# Side-chain replacements in a nanobody designed against mouse Bspry

Target, mouse B box and SPRY domain-containing protein (Bspry): SPLLTQLWAASVLGSLSGVEEVLIDERTVSPLLHLSEDRRTLTFIAKKSKVCSDEPERFDHWPNALAATAFQTGLHAWIVNVKHSCAYKVGVASDQLPRKGSGNDCRLGHNAFSWVFSRYDQEFCFSHNGYHEPLPLLRCPAQLGMLLDLQAGELVFYEPASGTVLHIHRASFPQVLFPVFAVADQLISIVRGPLAT

Starting nanobody, numbered sequentially: EVQLVESGGGVVQPGGSLRLSCAASGFTFSSYAMYWYRQAAGIERELIASIYSGGSTNYVDSVKGRFTISRDNSENTMYLQMNSLRAEDTGLYYCASRDIYEGWTTEYDFDYWGQGTLVTVSS

In silico complex, binder last:
Amino acid sequence: SPLLTQLWAASVLGSLSGVEEVLIDERTVSPLLHLSEDRRTLTFIAKKSKVCSDEPERFDHWPNALAATAFQTGLHAWIVNVKHSCAYKVGVASDQLPRKGSGNDCRLGHNAFSWVFSRYDQEFCFSHNGYHEPLPLLRCPAQLGMLLDLQAGELVFYEPASGTVLHIHRASFPQVLFPVFAVADQLISIVRGPLAT
Amino acid sequence: EVQLVESGGGVVQPGGSLRLSCAASGFTFSSYAMYWYRQAAGIERELIASIYSGGSTNYVDSVKGRFTISRDNSENTMYLQMNSLRAEDTGLYYCASRDIYEGWTTEYDFDYWGQGTLVTVSS
């Protein structure tokens, strides 16, 4: 990887004094997902759970979930272990992301309310508003780091083990953003920070 | 009509091997991700392996290194080669398919399952 990319990642991680505590909001979790007791692991299940409570906040069609903590200002980082899934999306979503229905307005990356790094099969993309930017990664990352700088209007996806920046998206983000997740194969897990690699 | 038919189950000693097959018909097999699930008595079905049309494969940790999923698109058949079998691998093994044209679909009208093939590992 480029030396500047590694120096940037090390500097950013050092300035944060580690990554944030991010936990899944149980009320948002799709019935296609099982949430672990520690609220960090989403597991894709074969059939919709019949025991899911009826919450206004719950995604009812797509296998999505939101974190409990919203970001409104500042610099935030979190890491997701994606080693076990060949079909996932991770990123940020506006508080205005619709929760109900089978349309694209609830489908991460296919609307103006969500910004995600996605994997499907051997393909990686950054997706927003129905535009899918292919990311020609040389290797499948085992962990995916996200760094959100709301003052600069930057969302950075990086590989924590190497410090390699995988993608940077610059935008005027809405005032309230949540970490957002989807998984359609096996599981993904939010890594407790700082990561002991 | 979509059909998935598993075969190859049986009784085997610990440490032994079996090869499961899933013959598919009624859809364009080469376009779909295919999955193996297993269900032990009293436990919900667990996904153990997946294979995508572009060649990605994925395994649960308990079978990684011992099981190999593969597919033959010309024969519309998926396989699970199971080596170094253990008593805890005993269960009913199901194949399943999904519509990959939608990618992340949850409209499981397209979510087809076989009837299962029994694997018993006994000593």

All structures and outcomes described here are computed predictions that have not been verified by measurement.

## Trial 1: E102→K

Replacing E102 with lysine in the binder's CDR3 reduced predicted binding. The glutamate had grazed target R107, whereas the lysine grazed target Y120. Neither marginal contact clearly explained the loss, and the starting design remained the baseline.

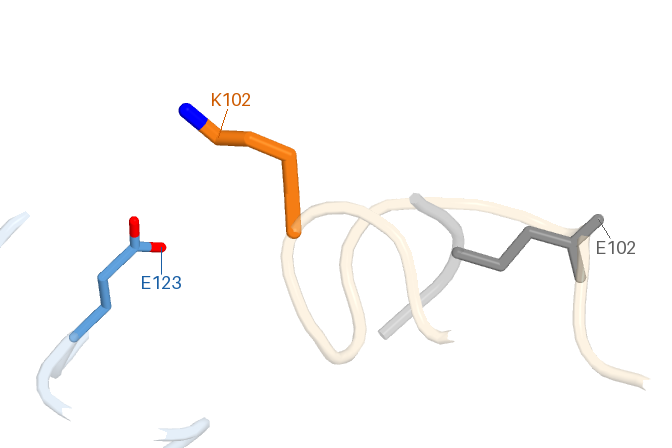
E102→K near target E123, with the old side chain in gray, the new in orange and target residues in blue. Only one of the repeated predictions is pictured each time, with dashes for its possible hydrogen bonds; the discussion ignores those that don't recur across predictions.

## Trial 2: Y35→R, E102→S, T105→D

Predicted binding improved with Y35→R in CDR1 and E102→S and T105→D in CDR3, and this design became the baseline. Unlike the tyrosine, R35 hydrogen-bonded to the backbone of target A184. S102 stayed at the edge of target R107, and D105 made no stable contact. The new bond may have helped, but no replacement was tested alone.

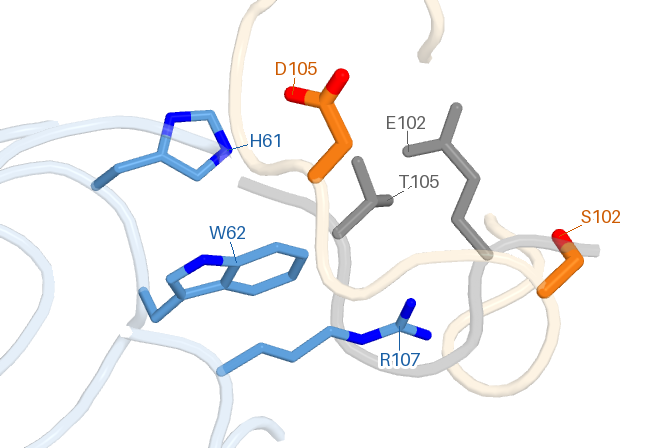
E102→S and T105→D with target H61, W62 and R107.

## Trial 3: R35→Y, Y101→D, D105→T

Combining R35→Y, Y101→D and D105→T made predicted binding much weaker, so the baseline stood. The bond to target A184 disappeared, and binder position 101 lost a light contact with target Y120. Position 105 had no stable partner before or after, and the contacts only partly explained so large a decline.

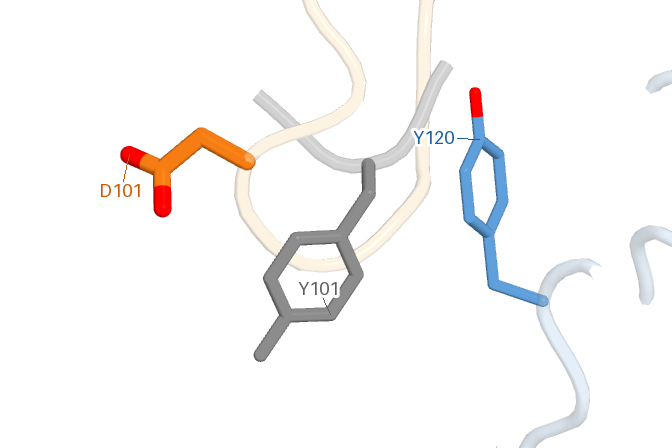
Y101→D with target Y120.

## Trial 4: S56→T, W104→M, T106→Q

S56→T in CDR2, with W104→M and T106→Q in CDR3, gave a poorer predicted binder that was not kept. Binder W104 had rested against target A87, Y88, K89, A182 and A184. Neither M104 nor Q106 engaged the target, T56 lost hydrogen bonds including one to target R119, and the pose shifted. Uncovering the largely nonpolar patch around target A87 plausibly contributed.

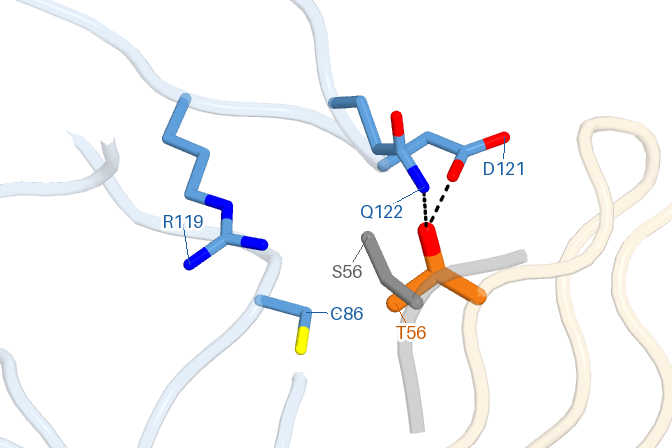
S56→T with target C86, R119, D121 and Q122.

## Trial 5: R35→N, Y52→I, N58→Y, W104→I

Computed binding went down sharply with R35→N, Y52→I, N58→Y and W104→I, and the baseline was retained. In CDR2, Y52 had lain against target C86, Y120 and D121, and both Y52 and N58 had hydrogen-bonded to target D185. These residues changed together with the large W104 ring. The variant could not be placed reliably on the target, leaving the individual effects unknown.

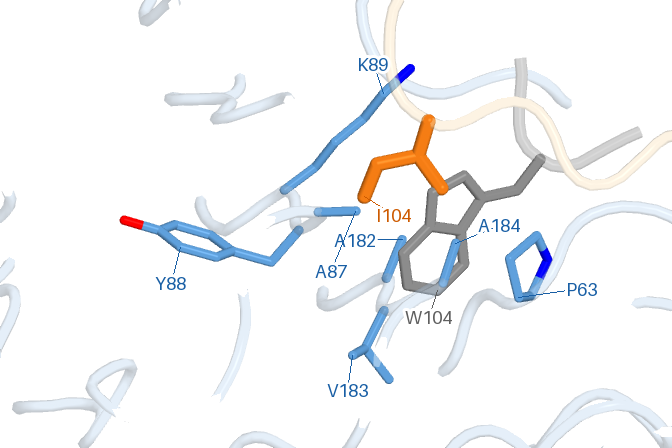
W104→I with target residues including A87, Y88, K89 and A184.

## Trial 6: R35→S, S102→E, D105→T

R35→S, S102→E and D105→T were predicted to diminish binding greatly and were dropped. The short S35 lost the bond to target A184, although binder R98 took it over. E102 and T105 only skimmed target R107 and W62, respectively. These modest changes did not account for the size of the loss.

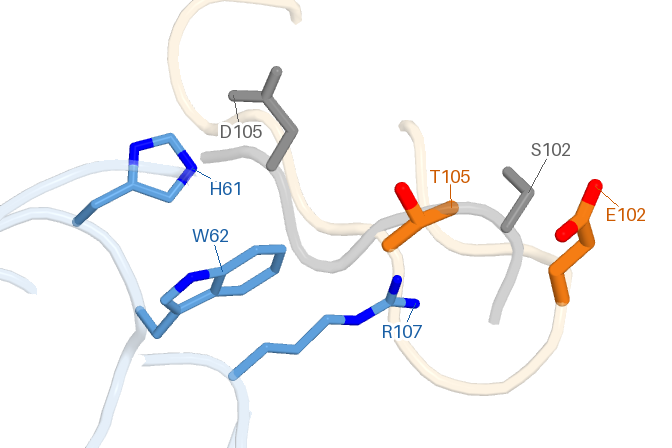
S102→E and D105→T with target H61, W62 and R107.

## Trial 7: R35→Y, S102→R, D105→T

With R35→Y, S102→R and D105→T, predicted binding was probably weaker, and the baseline held. R102 formed a salt bridge with target E123, while Y35 only brushed target A184 and D185. The new charge pair apparently did not outweigh the removal of binder R35 and D105.

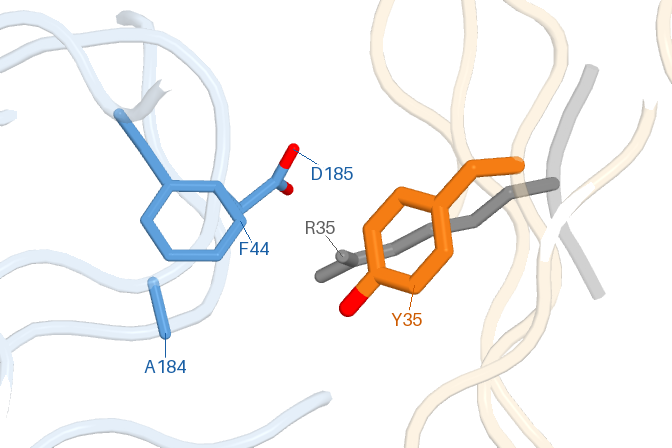
R35→Y with target F44, A184 and D185.

## Trial 8: R35→Y, Y101→P, S102→K, T106→L

R35→Y, Y101→P, S102→K and T106→L produced a better predicted binder, which became the baseline. Where T106 had lacked a stable contact, L106 lay against target A87 and hydrogen-bonded through its backbone to target R107. The retained binder D105 gained a salt bridge with target K89. Nonpolar packing beside a charge pair may have outweighed the lost R35 bond, although the four replacements were not separated.

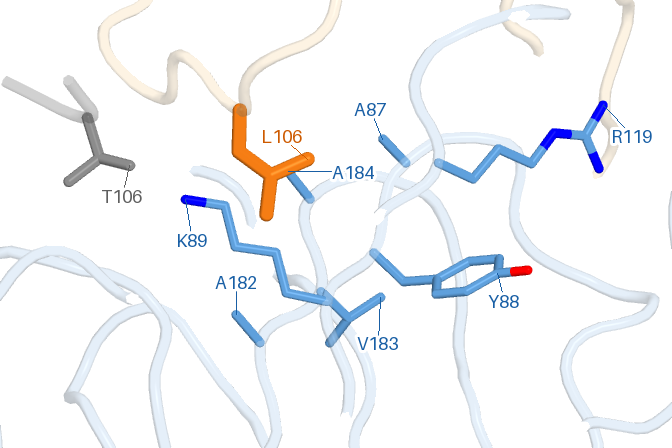
T106→L with target residues including A87, Y88, K89 and A184.

## Trial 9: P101→Y, K102→E, D105→S

Predicted binding was reduced by P101→Y, K102→E and D105→S, and none was carried forward. S105 lost the aspartate's salt bridge with target K89 and hydrogen bond to target H110. The pose shifted, and binder L106 lost its backbone bond to target R107. E102 formed a salt bridge with that arginine, seemingly too little compensation.

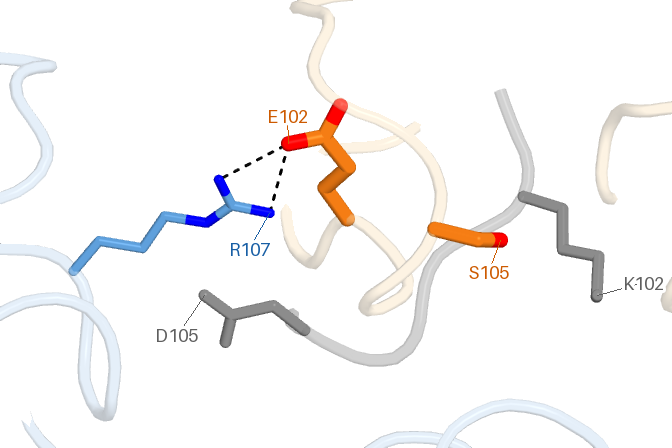
D105→S and K102→E with target R107.

## Trial 10: P101→K

P101→K alone left predicted binding essentially unchanged, so the baseline kept proline. Neither residue contacted the target consistently, which suggested that this CDR3 position tolerated very different side chains.

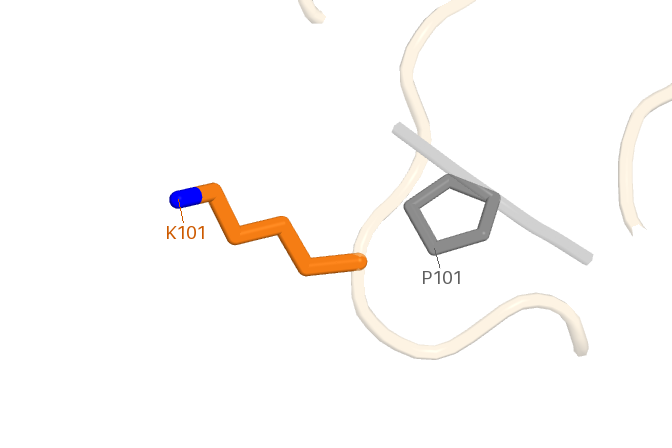
P101→K, with no target residue close enough to draw.

## Trial 11: K102→T, D105→T, L106→T

After K102→T, D105→T and L106→T, computed binding went down and the baseline stayed. T105 lost the links to target K89 and H110, while T106 lost the packing against target A87 and the backbone bond to target R107. Threonine offers neither aspartate's charge nor leucine's nonpolar reach, a likely reason for the decline.

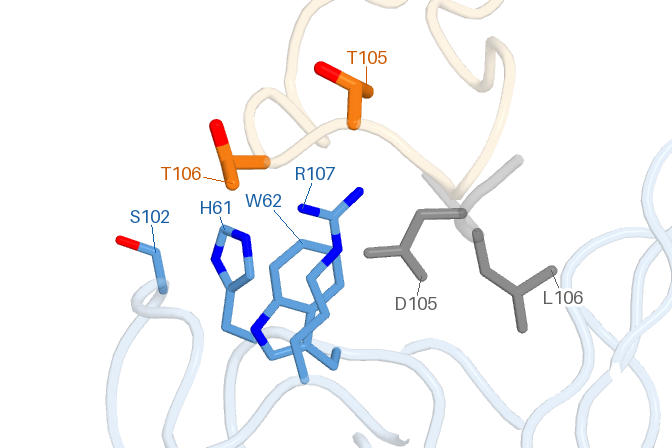
L106→T and D105→T with target H61, W62, S102 and R107.

## Trial 12: D99→I, I100→K, P101→S, K102→S

The consecutive CDR3 replacements D99→I, I100→K, P101→S and K102→S slightly improved predicted binding and entered the baseline. None of the new residues had a stable target partner, and binder L106 lost its backbone bond to target R107. The contacts therefore did not explain the small gain.

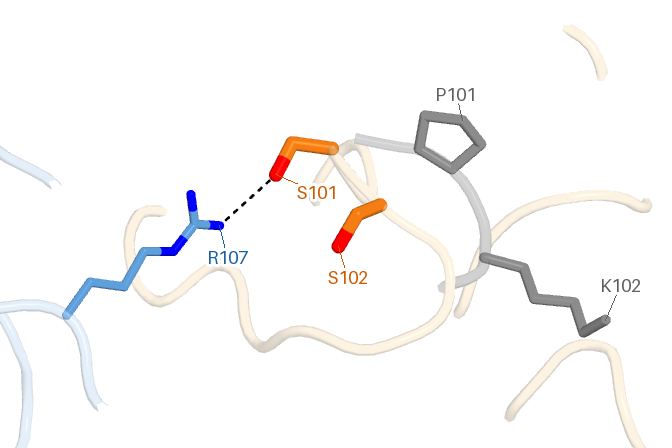
P101→S and K102→S with target R107.

## Trial 13: Y35→H, L106→F, Y112→S

Y35→H, L106→F and Y112→S were predicted to boost binding and formed the next baseline. F106 kept the leucine's contacts with target A87, Y88, K89 and A184, reached target Y120 and restored the backbone bond to target R107. The aromatic ring may have covered this patch more fully. Binder R98 also gained hydrogen bonds to the backbone of target I45 and A46. Neither H35 nor S112, in CDR3, held a target contact, but indirect effects remained possible.

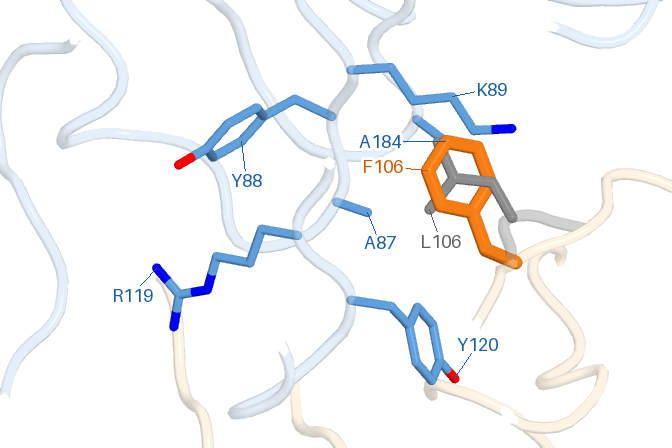
L106→F with target A87, Y88, K89, R119, Y120 and A184.

## Trial 14: H35→Y, W104→H, F106→W

Predicted binding was weaker with H35→Y, W104→H and F106→W, which were set aside. In the baseline, W104 now lay against target H110, C125, S127 and H132, and the smaller histidine lost this packing. W106 kept the phenylalanine's contacts and added target P63 and A182, plus a bond to the backbone of target R119. The loss could thus have arisen at binder position 35 or 104.

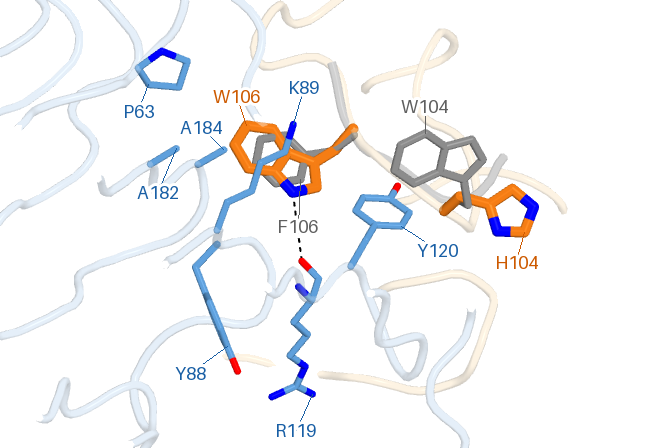
F106→W and W104→H with target residues including P63, Y88, R119 and Y120.

## Trial 15: S56→N

S56→N in CDR2 slightly reduced predicted binding, so serine stayed. Asparagine still hydrogen-bonded to target D121 and Q122, but lost the contacts with target C86 and R119 and the backbone-mediated bonds with D121. Binder S50 also lost its bond to target D185. The smaller serine appeared to fit this polar network better.

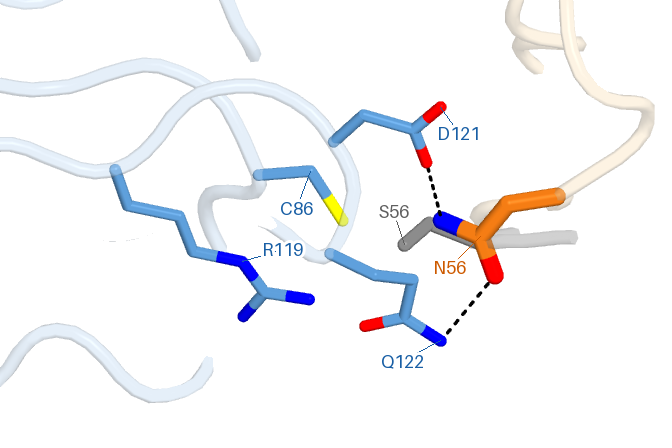
S56→N with target C86, R119, D121 and Q122.

## Trial 16: S31→R, S101→Y

S31→R in CDR1 and S101→Y in CDR3 left computed binding about the same and were not adopted. R31, like the serine, only grazed target Y120. Y101 added packing and a hydrogen bond with target E123, but binder W104 exchanged target H110, S127 and H132 for E123 and P134. The gains and losses may have cancelled.

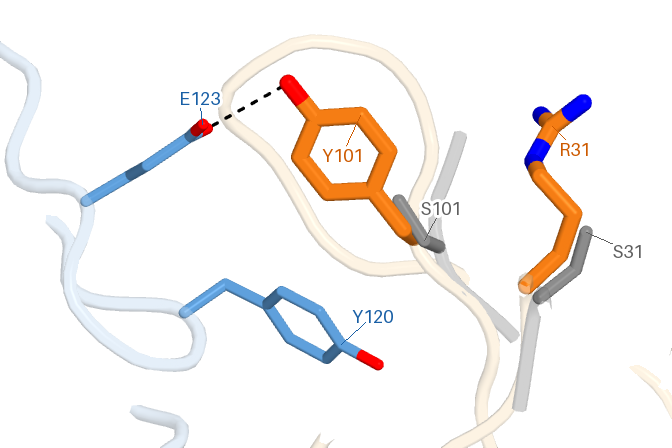
S101→Y and S31→R with target Y120 and E123.

## Trial 17: H35→Y

On its own, H35→Y gave a poorer predicted binder, and histidine was retained. H35 had no stable target contact, and Y35 merely brushed target Y120. Contacts changed elsewhere, with binder S56 losing target C86 and Q122, so the advantage of histidine was probably indirect.

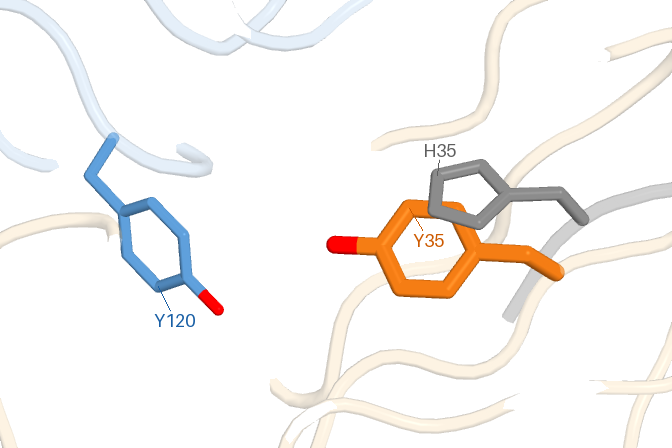
H35→Y with target Y120.

## The final design and what the predictions favor

The best design came from trial 13, with a confidently modelled interface and much stronger predicted binding than the starting nanobody. It carried Y35→H, D99→I, I100→K, Y101→S, E102→S, T105→D, T106→F and Y112→S.

Final sequence: EVQLVESGGGVVQPGGSLRLSCAASGFTFSSYAMHWYRQAAGIERELIASIYSGGSTNYVDSVKGRFTISRDNSENTMYLQMNSLRAEDTGLYYCASRIKSSGWDFEYDFDSWGQGTLVTVSS

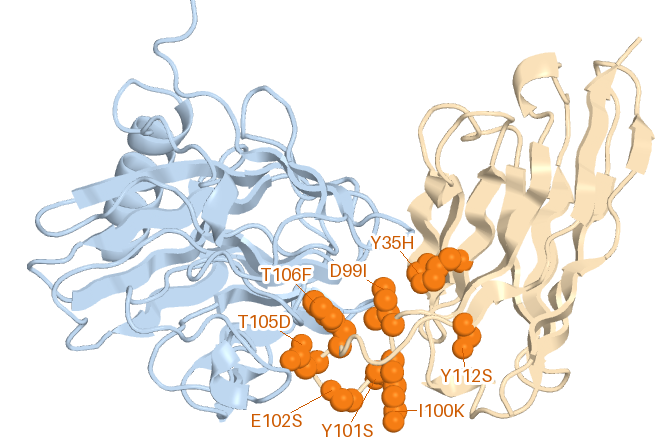
The final complex, with the target in pale blue, the binder in pale orange and side chains that differ from the start as orange spheres.

In the binder's CDR3, the predictions favor a large nonpolar residue at 106, such as phenylalanine, against target A87, Y88, K89, Y120 and A184. Beside it, they favor aspartate at 105, paired with target K89 and R107, and tryptophan at 104 against target H110, C125, S127 and H132. These preferences were inferred from combined replacements. Binder R98 and Y108, which covered target F44, were never varied.

In CDR2, the predictions favor a small hydrogen-bonding serine at 56 beside target D121, and are consistent with keeping S50, Y52 and N58 as hydrogen-bond partners for target D185. In CDR1, histidine is preferred to tyrosine at 35. Binder position 101 is comparatively tolerant.

The predictions argue against shrinking binder W104, removing the charge at 105, placing a small polar residue at 106 or enlarging S56. They also give no support for trading away D105 to gain a salt bridge at 102, since an added contact did not by itself ensure stronger predicted binding.